The target is region 4 of sigma-70 from Bacteroidales.

Target sequence: MLDNRILEQLFRRNYSEMIHLARVLLGDDGEAEDVVQDIFLRIAASDIPPKNDSYLLIAVRNACLNKIRQMQLHEQVKNLLPIRNETDLQPIERQLEQLEEISVFVDEQLEEPHRSIFHLRFDENLTIAEIARRLGLNPNTTYKYLALSIQKISNRFKH

Starting minibinder sequence: MSPEVQEVLRKALELTYDINDPEGVFKIVIQLLDKYLPKMPSSQKILVTLMVMSRVEEAKRRRQ

Predicted starting complex, target first:
């Protein structure tokens, strides 16, 4: 069994980044928590700690990709999300890379309230009316902030 | 492409034909996504939004 103190420090150091990545990729808090917990349970069952912290983010991404691939058996939506050429060899993996890059850009480059409105819309799937109510804004202002965010993202990622 | 996303794209192209205000275009696209794809996973909603906006912009460029 891996030393519990080492496992606790690894968990504390990396949990916030792992859960954020999983939430971005899966769009569901419960599924994201399950993926991260599964990864740490597998590490705890192993006598070999990960070589570095980057392994944990790779593991999260791979676990999320596998879960999304299974979901595609029920939904055709994934087949409709190529931002680029339909001939890409791994369109799902490329989509997940792009989602991660967009999330980083939003967190680093957008100021409040734009950042919060983006996350409420695209991570929590709230309607504009619900976002406006939660933040004490009118719906037209909420549309304006979100539209400006989408314009910045579109300019940065040129689709 | 799913029938729902095709309907969103078709409606977006139709309803934004004579709208040059980017905020107005975006408002129409968001309303269409909420109407036709209310259960779309949130992780994919941003990519569909970007795709639809790009296709609307391309169509406008071709008309000049």
């Amino acid at each position: 069994m891996l030393d519990n103190r080492i496992l606790e420090q690894l968990f504390r150091r990396n949990y916030s980044e792992m859960i954020h990545l999983a939430r971005v990729l899966l769009g569901d808090d419960g599924e994201a928590e399950d993926v991260v917990q599964d990864i740490f349970l597998r590490i705890a069952a192993s006598d070999i700690p990960p070589k570095n912290d980057s392994y944990l983010l790779i593991a999260v991404r791979n676990a999320c990709l596998n879960k999304i691939r299974q979901m595609q058996l029920h939904e055709q939506v994934k087949n409709l999300l190529p931002i680029r050429n339909e001939t890409d060899l791994q369109p799902i993996e490329r989509q997940l890379e792009q989602l991660e890059e967009i999330s980083v850009f939003v967190d680093e480059q957008l100021e409040e309230p734009h950042r919060s409105i983006f996350h409420l819309r695209f991570d929590e799937n709230l309607t504009i009316a619900e976002i406006a109510r939660r933040l004490g804004l009118n719906p037209n202002t909420t549309y304006k902030y979100l539209a400006l965010s989408i314009q910045k993202i579109s300019n940065r990622f040129k689709h | 492409m799913s029938p729902e996303v095709q309907e969103v794209l078709r409606k977006a192209l139709e309803l934004t034909y004579d709208i040059n205000d980017p905020e107005g275009v975006f408002k129409i696209v968001i309303q269409l996504l909420d109407k036709y794809l209310p259960k779309m996973p949130s992780s994919q909603k941003i990519l569909v939004t970007l795709m639809v906006m790009s296709r609307v912009e391309e169509a406008k460029r071709r008309r000049q």

Every structure and binding outcome described here comes from computational prediction, not measurement.

The binder bearing Q31→M + L50→Y is predicted to engage the target far less tightly than its parent, the starting design. In the parent, Q31 on helix 2 only grazes target Y143, while L50 on helix 3 rests against target I153 and S154. The variant cannot be placed reliably on the target. Tyrosine may be too bulky for the leucine's site, although the paired replacements leave the cause open.

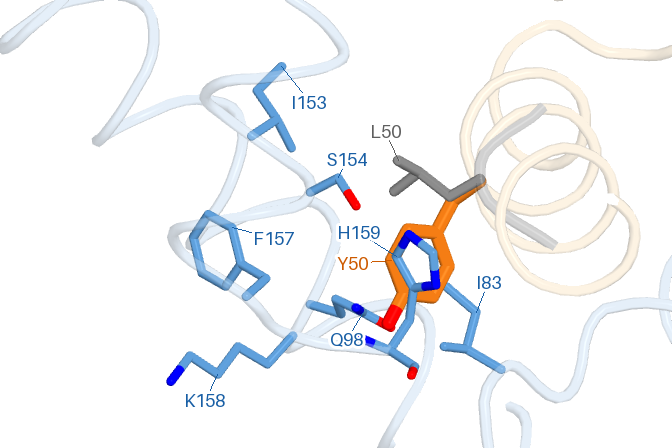
L50→Y, overlaid on the parent's pose near target I153 and S154, with the old side chain gray, the new one orange and target residues blue. The close-ups each come from a single predicted structure, whose polar contacts are dashed; a bond that most other predictions lack is treated as absent in the text.

Introducing K45→Y + L47→Q is expected to lower binding. On helix 3 of the parent, K45 lies against target F122 and hydrogen-bonds to target N125, though it also sits near the positive charge of target R121. Binder L47 meets target Q95, Q98 and L99. The variant's contacts are uncertain, but losing the lysine's interactions or making position 47 polar could outweigh any relief of charge repulsion.

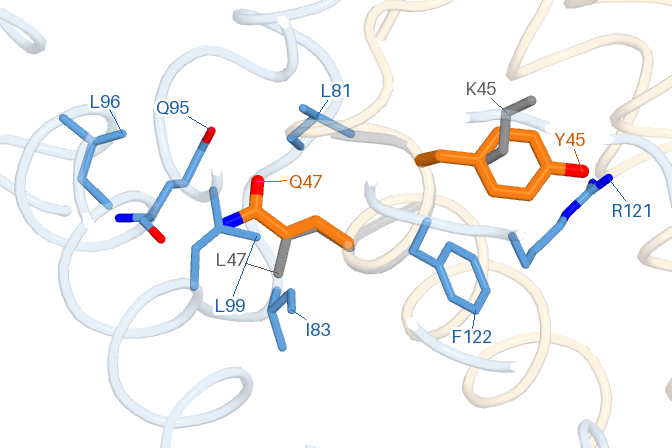
K45→Y + L47→Q, overlaid on the parent's pose near target Q95, L99, R121 and F122.

What S42→V does, basically, is reduce predicted binding. The binder's serine, at the start of helix 3, hydrogen-bonds to the backbone of target F122. Valine has no hydroxyl to offer and instead leans on target F122, D123 and N125 as the binder shifts. The added packing apparently does not repay the cost of fitting a branched side chain so close to the target's main chain.

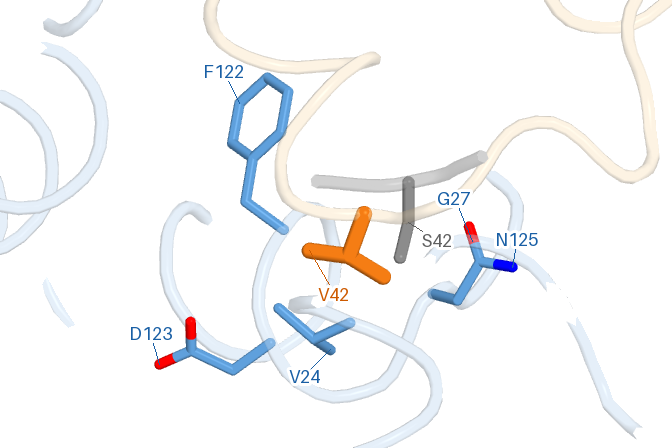
S42→V, with target G27, F122, D123 and N125.

With K27→L + K45→Y, the modelled binder engages the target less tightly than the parent does. On binder helix 2, L27 keeps the lysine's contact with target Y143 but cannot make its hydrogen bond to target N140. Binder Y45 meets target R121 in place of F122 and N125. The binder also moves, so that its D34 gains a hydrogen bond to target Y143 while its E23 and F26 leave target K144 and L146, respectively. Either replacement could be responsible, and neither is kept.

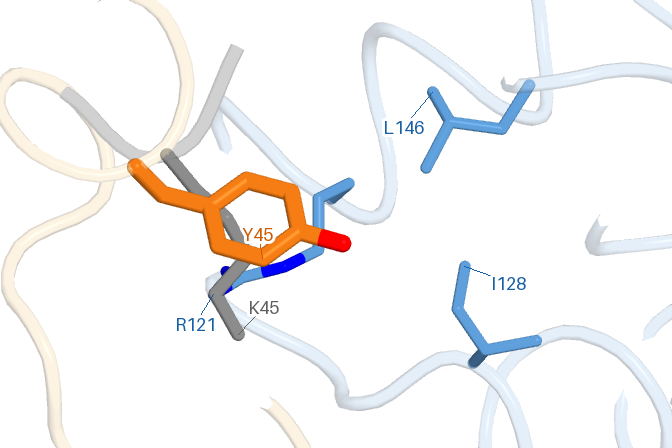
K45→Y near target R121, I128 and L146, with the parent overlaid on the variant's pose.

Introducing S42→R + Q44→V is predicted to lower binding sharply. The parent's Q44, on helix 3, only brushes target V77 and Q95, whereas its S42 bonds to the backbone of target F122. No dependable bound arrangement emerges for the variant. Crowding by the long arginine would agree with the result for valine at position 42, though Q44→V may contribute.

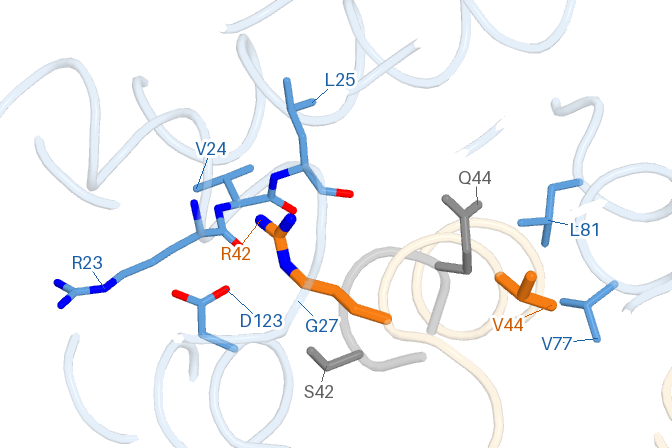
S42→R + Q44→V, overlaid on the parent's pose near target L25, G27, V77 and D123.

The computed effect of D34→E + Q44→Y is to reduce binding. D34, on helix 2 of the parent, forms a salt bridge with target R121. Glutamate keeps the charge but adds a methylene group, which might upset that geometry, while tyrosine puts a large ring where binder Q44 made only glancing contact. The variant's placement is too uncertain to distinguish these explanations.

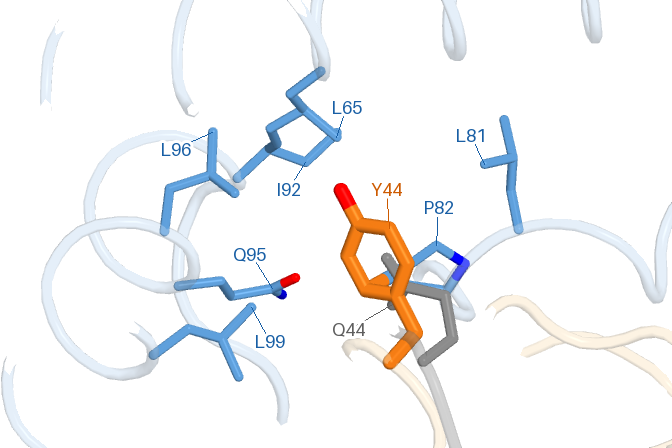
Q44→Y, with target L81, I92, Q95 and L99.

The binder bearing S42→H + I46→Y is expected to engage the target far less tightly than the parent does. I46, on helix 3 of the parent, nestles against target F118 and F122, a hydrophobic surface well suited to an aliphatic side chain. The variant puts rings both there and at the backbone-bonding serine, and its model gives no trustworthy contacts. Crowding at either position is plausible.

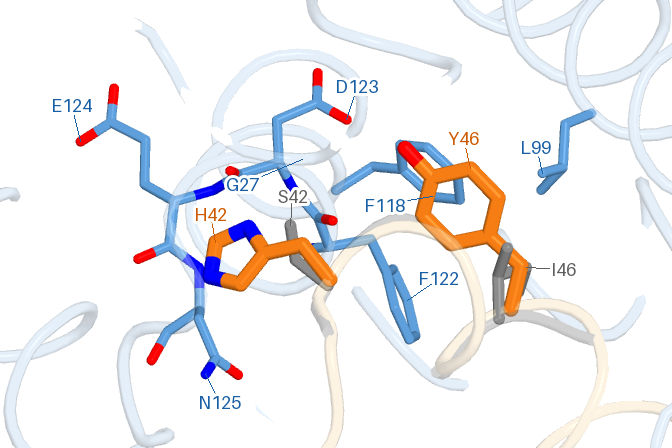
S42→H + I46→Y, overlaid on the parent's pose near target G27, F118, F122 and N125.

Introducing K45→I + L50→Y greatly lowers predicted binding. Isoleucine cannot reproduce the lysine's hydrogen bond to target N125, and tyrosine again replaces the leucine beside target I153 and S154. The new contacts cannot be determined. Two large losses now share L50→Y, which casts suspicion on it without isolating it.

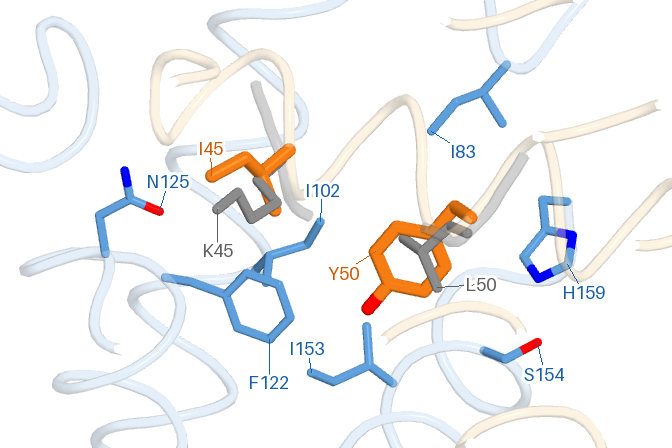
K45→I + L50→Y, overlaid on the parent's pose near target F122, N125, I153 and S154.

What L50→H does, on its own, is reduce predicted binding severely, leaving no well-defined complex. This single replacement shows that binder position 50 is sensitive in itself. Histidine and tyrosine both carry flat rings with polar groups, so a reasonable inference is that the surface at target I153 and S154 prefers the shape and nonpolar character of leucine.

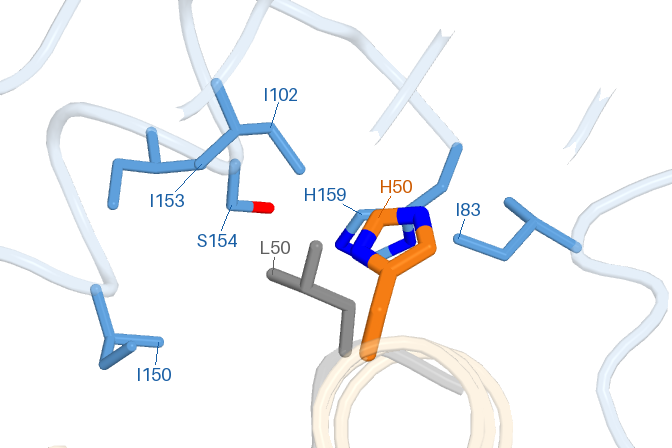
L50→H, overlaid on the parent's pose near target I102, I150, I153 and S154.

The binder bearing S2→M is computed to engage the target about as tightly as the parent does. S2, in the binder's N-terminal loop, only skims target Q76, and methionine finds no lasting partner. Although the binder shifts, little seems to depend on this side chain. The replacement is not carried forward.

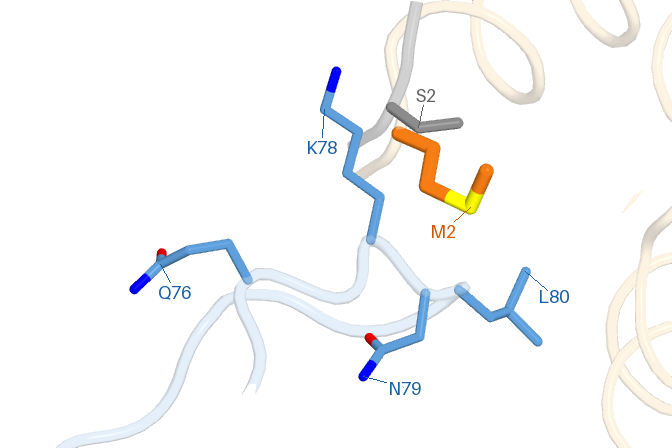
S2→M, with target Q76, K78, N79 and L80.

Introducing K27→R + I46→Y is expected to lower binding greatly, and the variant has no reliable position on the target. Arginine could in principle preserve the lysine's hydrogen bond to target N140 and its contact with target Y143. The likelier culprit is tyrosine in place of the isoleucine facing target F118 and F122, since it appears in two large losses, though never alone. The starting design remains the parent.

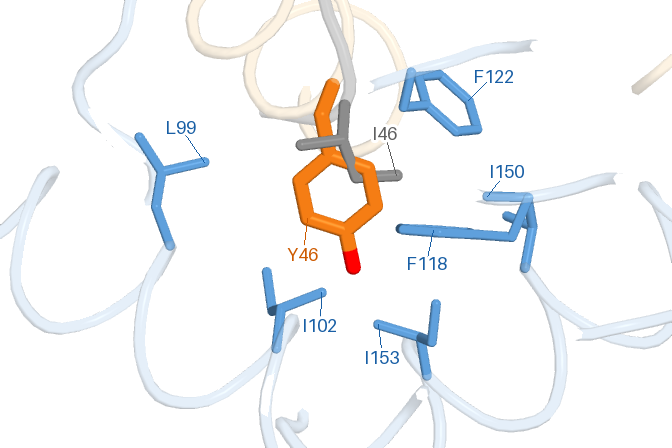
I46→Y, overlaid on the parent's pose near target I102, F118 and F122.

What I30→H + I46→L does, basically, is boost predicted binding. On binder helix 2, I30 lies against target R121 and Y143; histidine hydrogen-bonds to both and packs against target I128 and Y143. Binder L46 keeps the contacts with target F118 and F122 and adds I102, perhaps because leucine branches farther from the backbone than isoleucine.

As the binder resettles, its P22, E23 and S42 gain packing against target Q151, A147 and F122, respectively. Its K27 loses the bond to target N140, and its K45 releases target F122 and N125. The net gain cannot be assigned to one replacement, and both pass into the new parent.

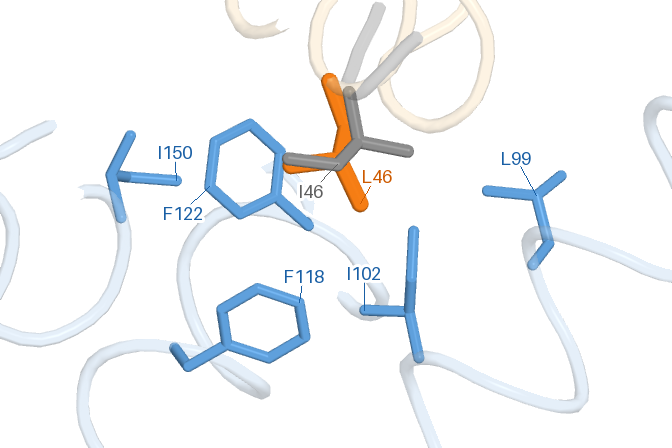
I46→L near target I102, F118 and F122, with the previous parent overlaid on the variant's pose.

The binder bearing L13→I is predicted to engage the target about as tightly as this new parent does. L13, on binder helix 1, has no persistent contact with the target, whereas isoleucine reaches target L81. This hydrophobic contact appears to add little, and the parent keeps its leucine.

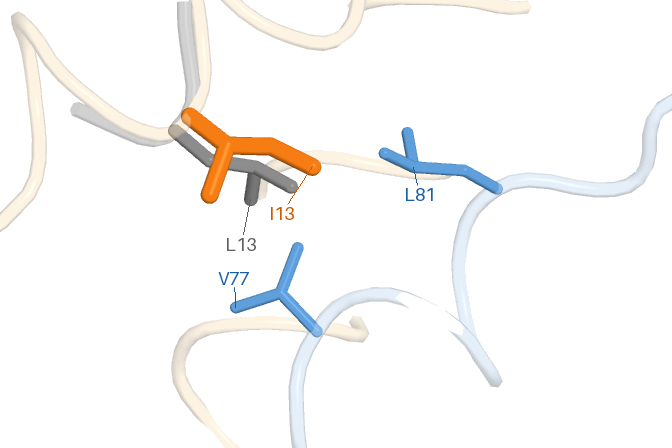
L13→I, with target V77 and L81.

Introducing P22→Y raises predicted binding substantially. Proline, near the start of binder helix 2, touches only target Q151. Tyrosine spreads across target A147, I150 and Q151, and binder K27 regains its hydrogen bond to target N140. The broad ring probably helps by covering a largely nonpolar stretch of target helix beyond proline's reach. Here the gain belongs to a single replacement, and the variant becomes the parent.

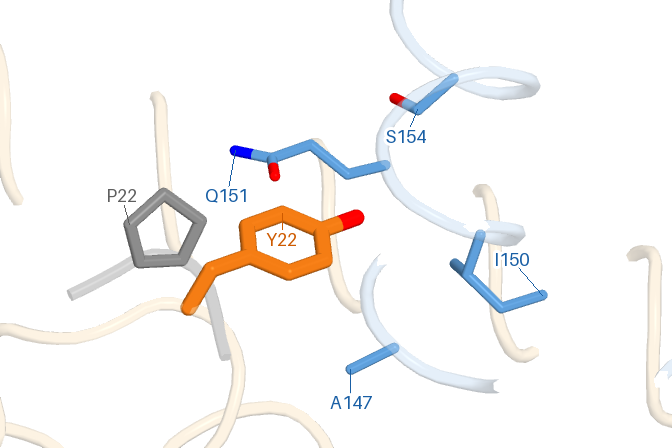
P22→Y, with target A147, I150, Q151 and S154.

The modelled effect of H30→I + S42→G is to boost binding. The restored isoleucine gives up histidine's hydrogen bonds and lies against target R121, I128 and Y143. Where the parent's S42 rests on target F122, glycine makes a main-chain hydrogen bond with the backbone of target G27, plausibly because having no side chain permits a closer approach.

The binder shifts, bonding the backbone of its M40 to target N125 and its S43 to the backbone of target L25. Meanwhile, binder Y22 slips off target I150, and binder E4 nears the like-charged target E75. Both replacements are carried forward, their separate contributions unknown.

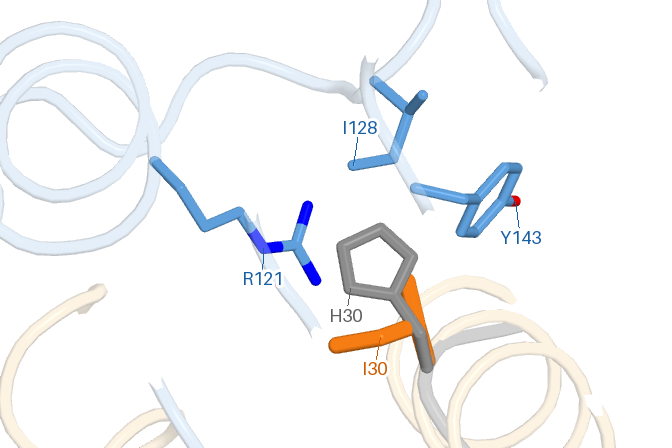
H30→I near target R121, I128 and Y143, with the previous parent overlaid on the variant's pose.

The binder bearing D34→Q + G42→I is expected to engage the target far less tightly than the parent does. Neutral glutamine loses the salt bridge to target R121 and finds no stable substitute. Isoleucine exchanges glycine's backbone bond with target G27 for packing against target R121, F122 and N125. The binder moves, its M40 losing the bond to target N125 and its K11 gaining a salt bridge with target D38, amid new like-charge pairings. Lost charge at position 34 and added bulk at 42 are both credible causes, and the parent is retained.

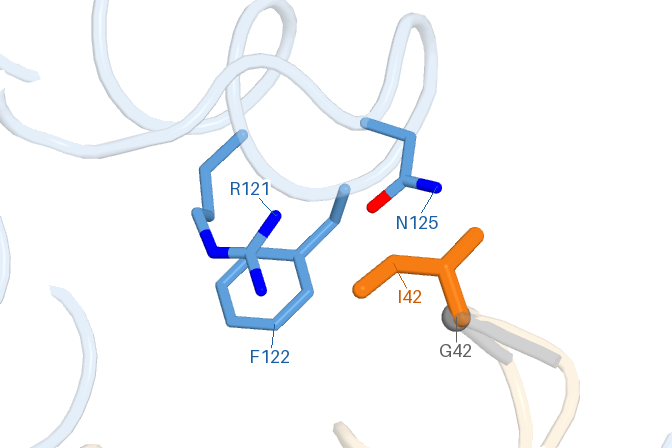
G42→I near target R121, F122 and N125, with the parent overlaid on the variant's pose.

The best design of the series therefore carries P22→Y + S42→G + I46→L, with position 30 back at isoleucine. It is predicted to bind far better than the starting design, and its interface is modelled with confidence.

Final sequence: MSPEVQEVLRKALELTYDINDYEGVFKIVIQLLDKYLPKMPGSQKLLVTLMVMSRVEEAKRRRQ

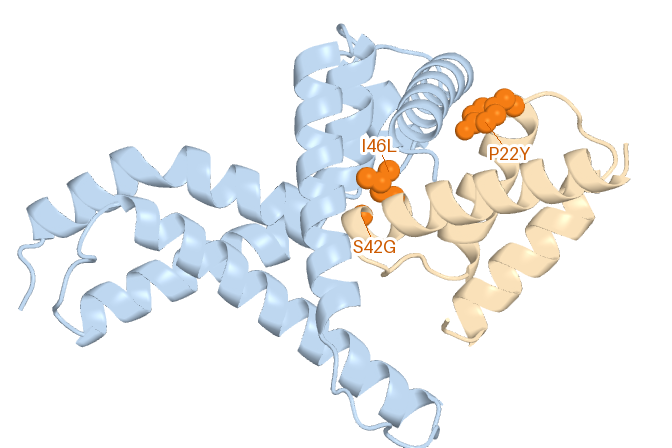
The final complex, with the target pale blue, the binder pale orange and the side chains that differ from the start shown as orange spheres.

For this target, the predictions favor an interface carried mainly by binder helices 2 and 3. On helix 2, they favor aromatic side chains along the target helix that runs through Y143 to Q151. Binder Y22, against target A147 and Q151, has the clearest support, while binder F26, never varied, covers target Y143, L146, A147 and I150. Binder position 30 accommodates isoleucine or histidine beside target I128 and Y143. The best design also keeps K27 to hydrogen-bond with target N140 and D34 to pair with target R121, although neither is replaced alone.

On helix 3, the predictions favor a very small residue at position 42, with glycine and the neighboring S43 bonding to the target's backbone. Aliphatic side chains follow: L46 against target I102, F118 and F122, L47 against target Q95 and L99, and L50 against target I153 and S154. Binder K45 seems worth keeping despite nearby target R121, though the evidence comes only from paired replacements.

The predictions argue against branched or large side chains at binder position 42 and polar rings at 50, and probably against tyrosine at 46 and loss of the negative charge at 34. The replacements tried at binder positions 2 and 13 offer no computed advantage.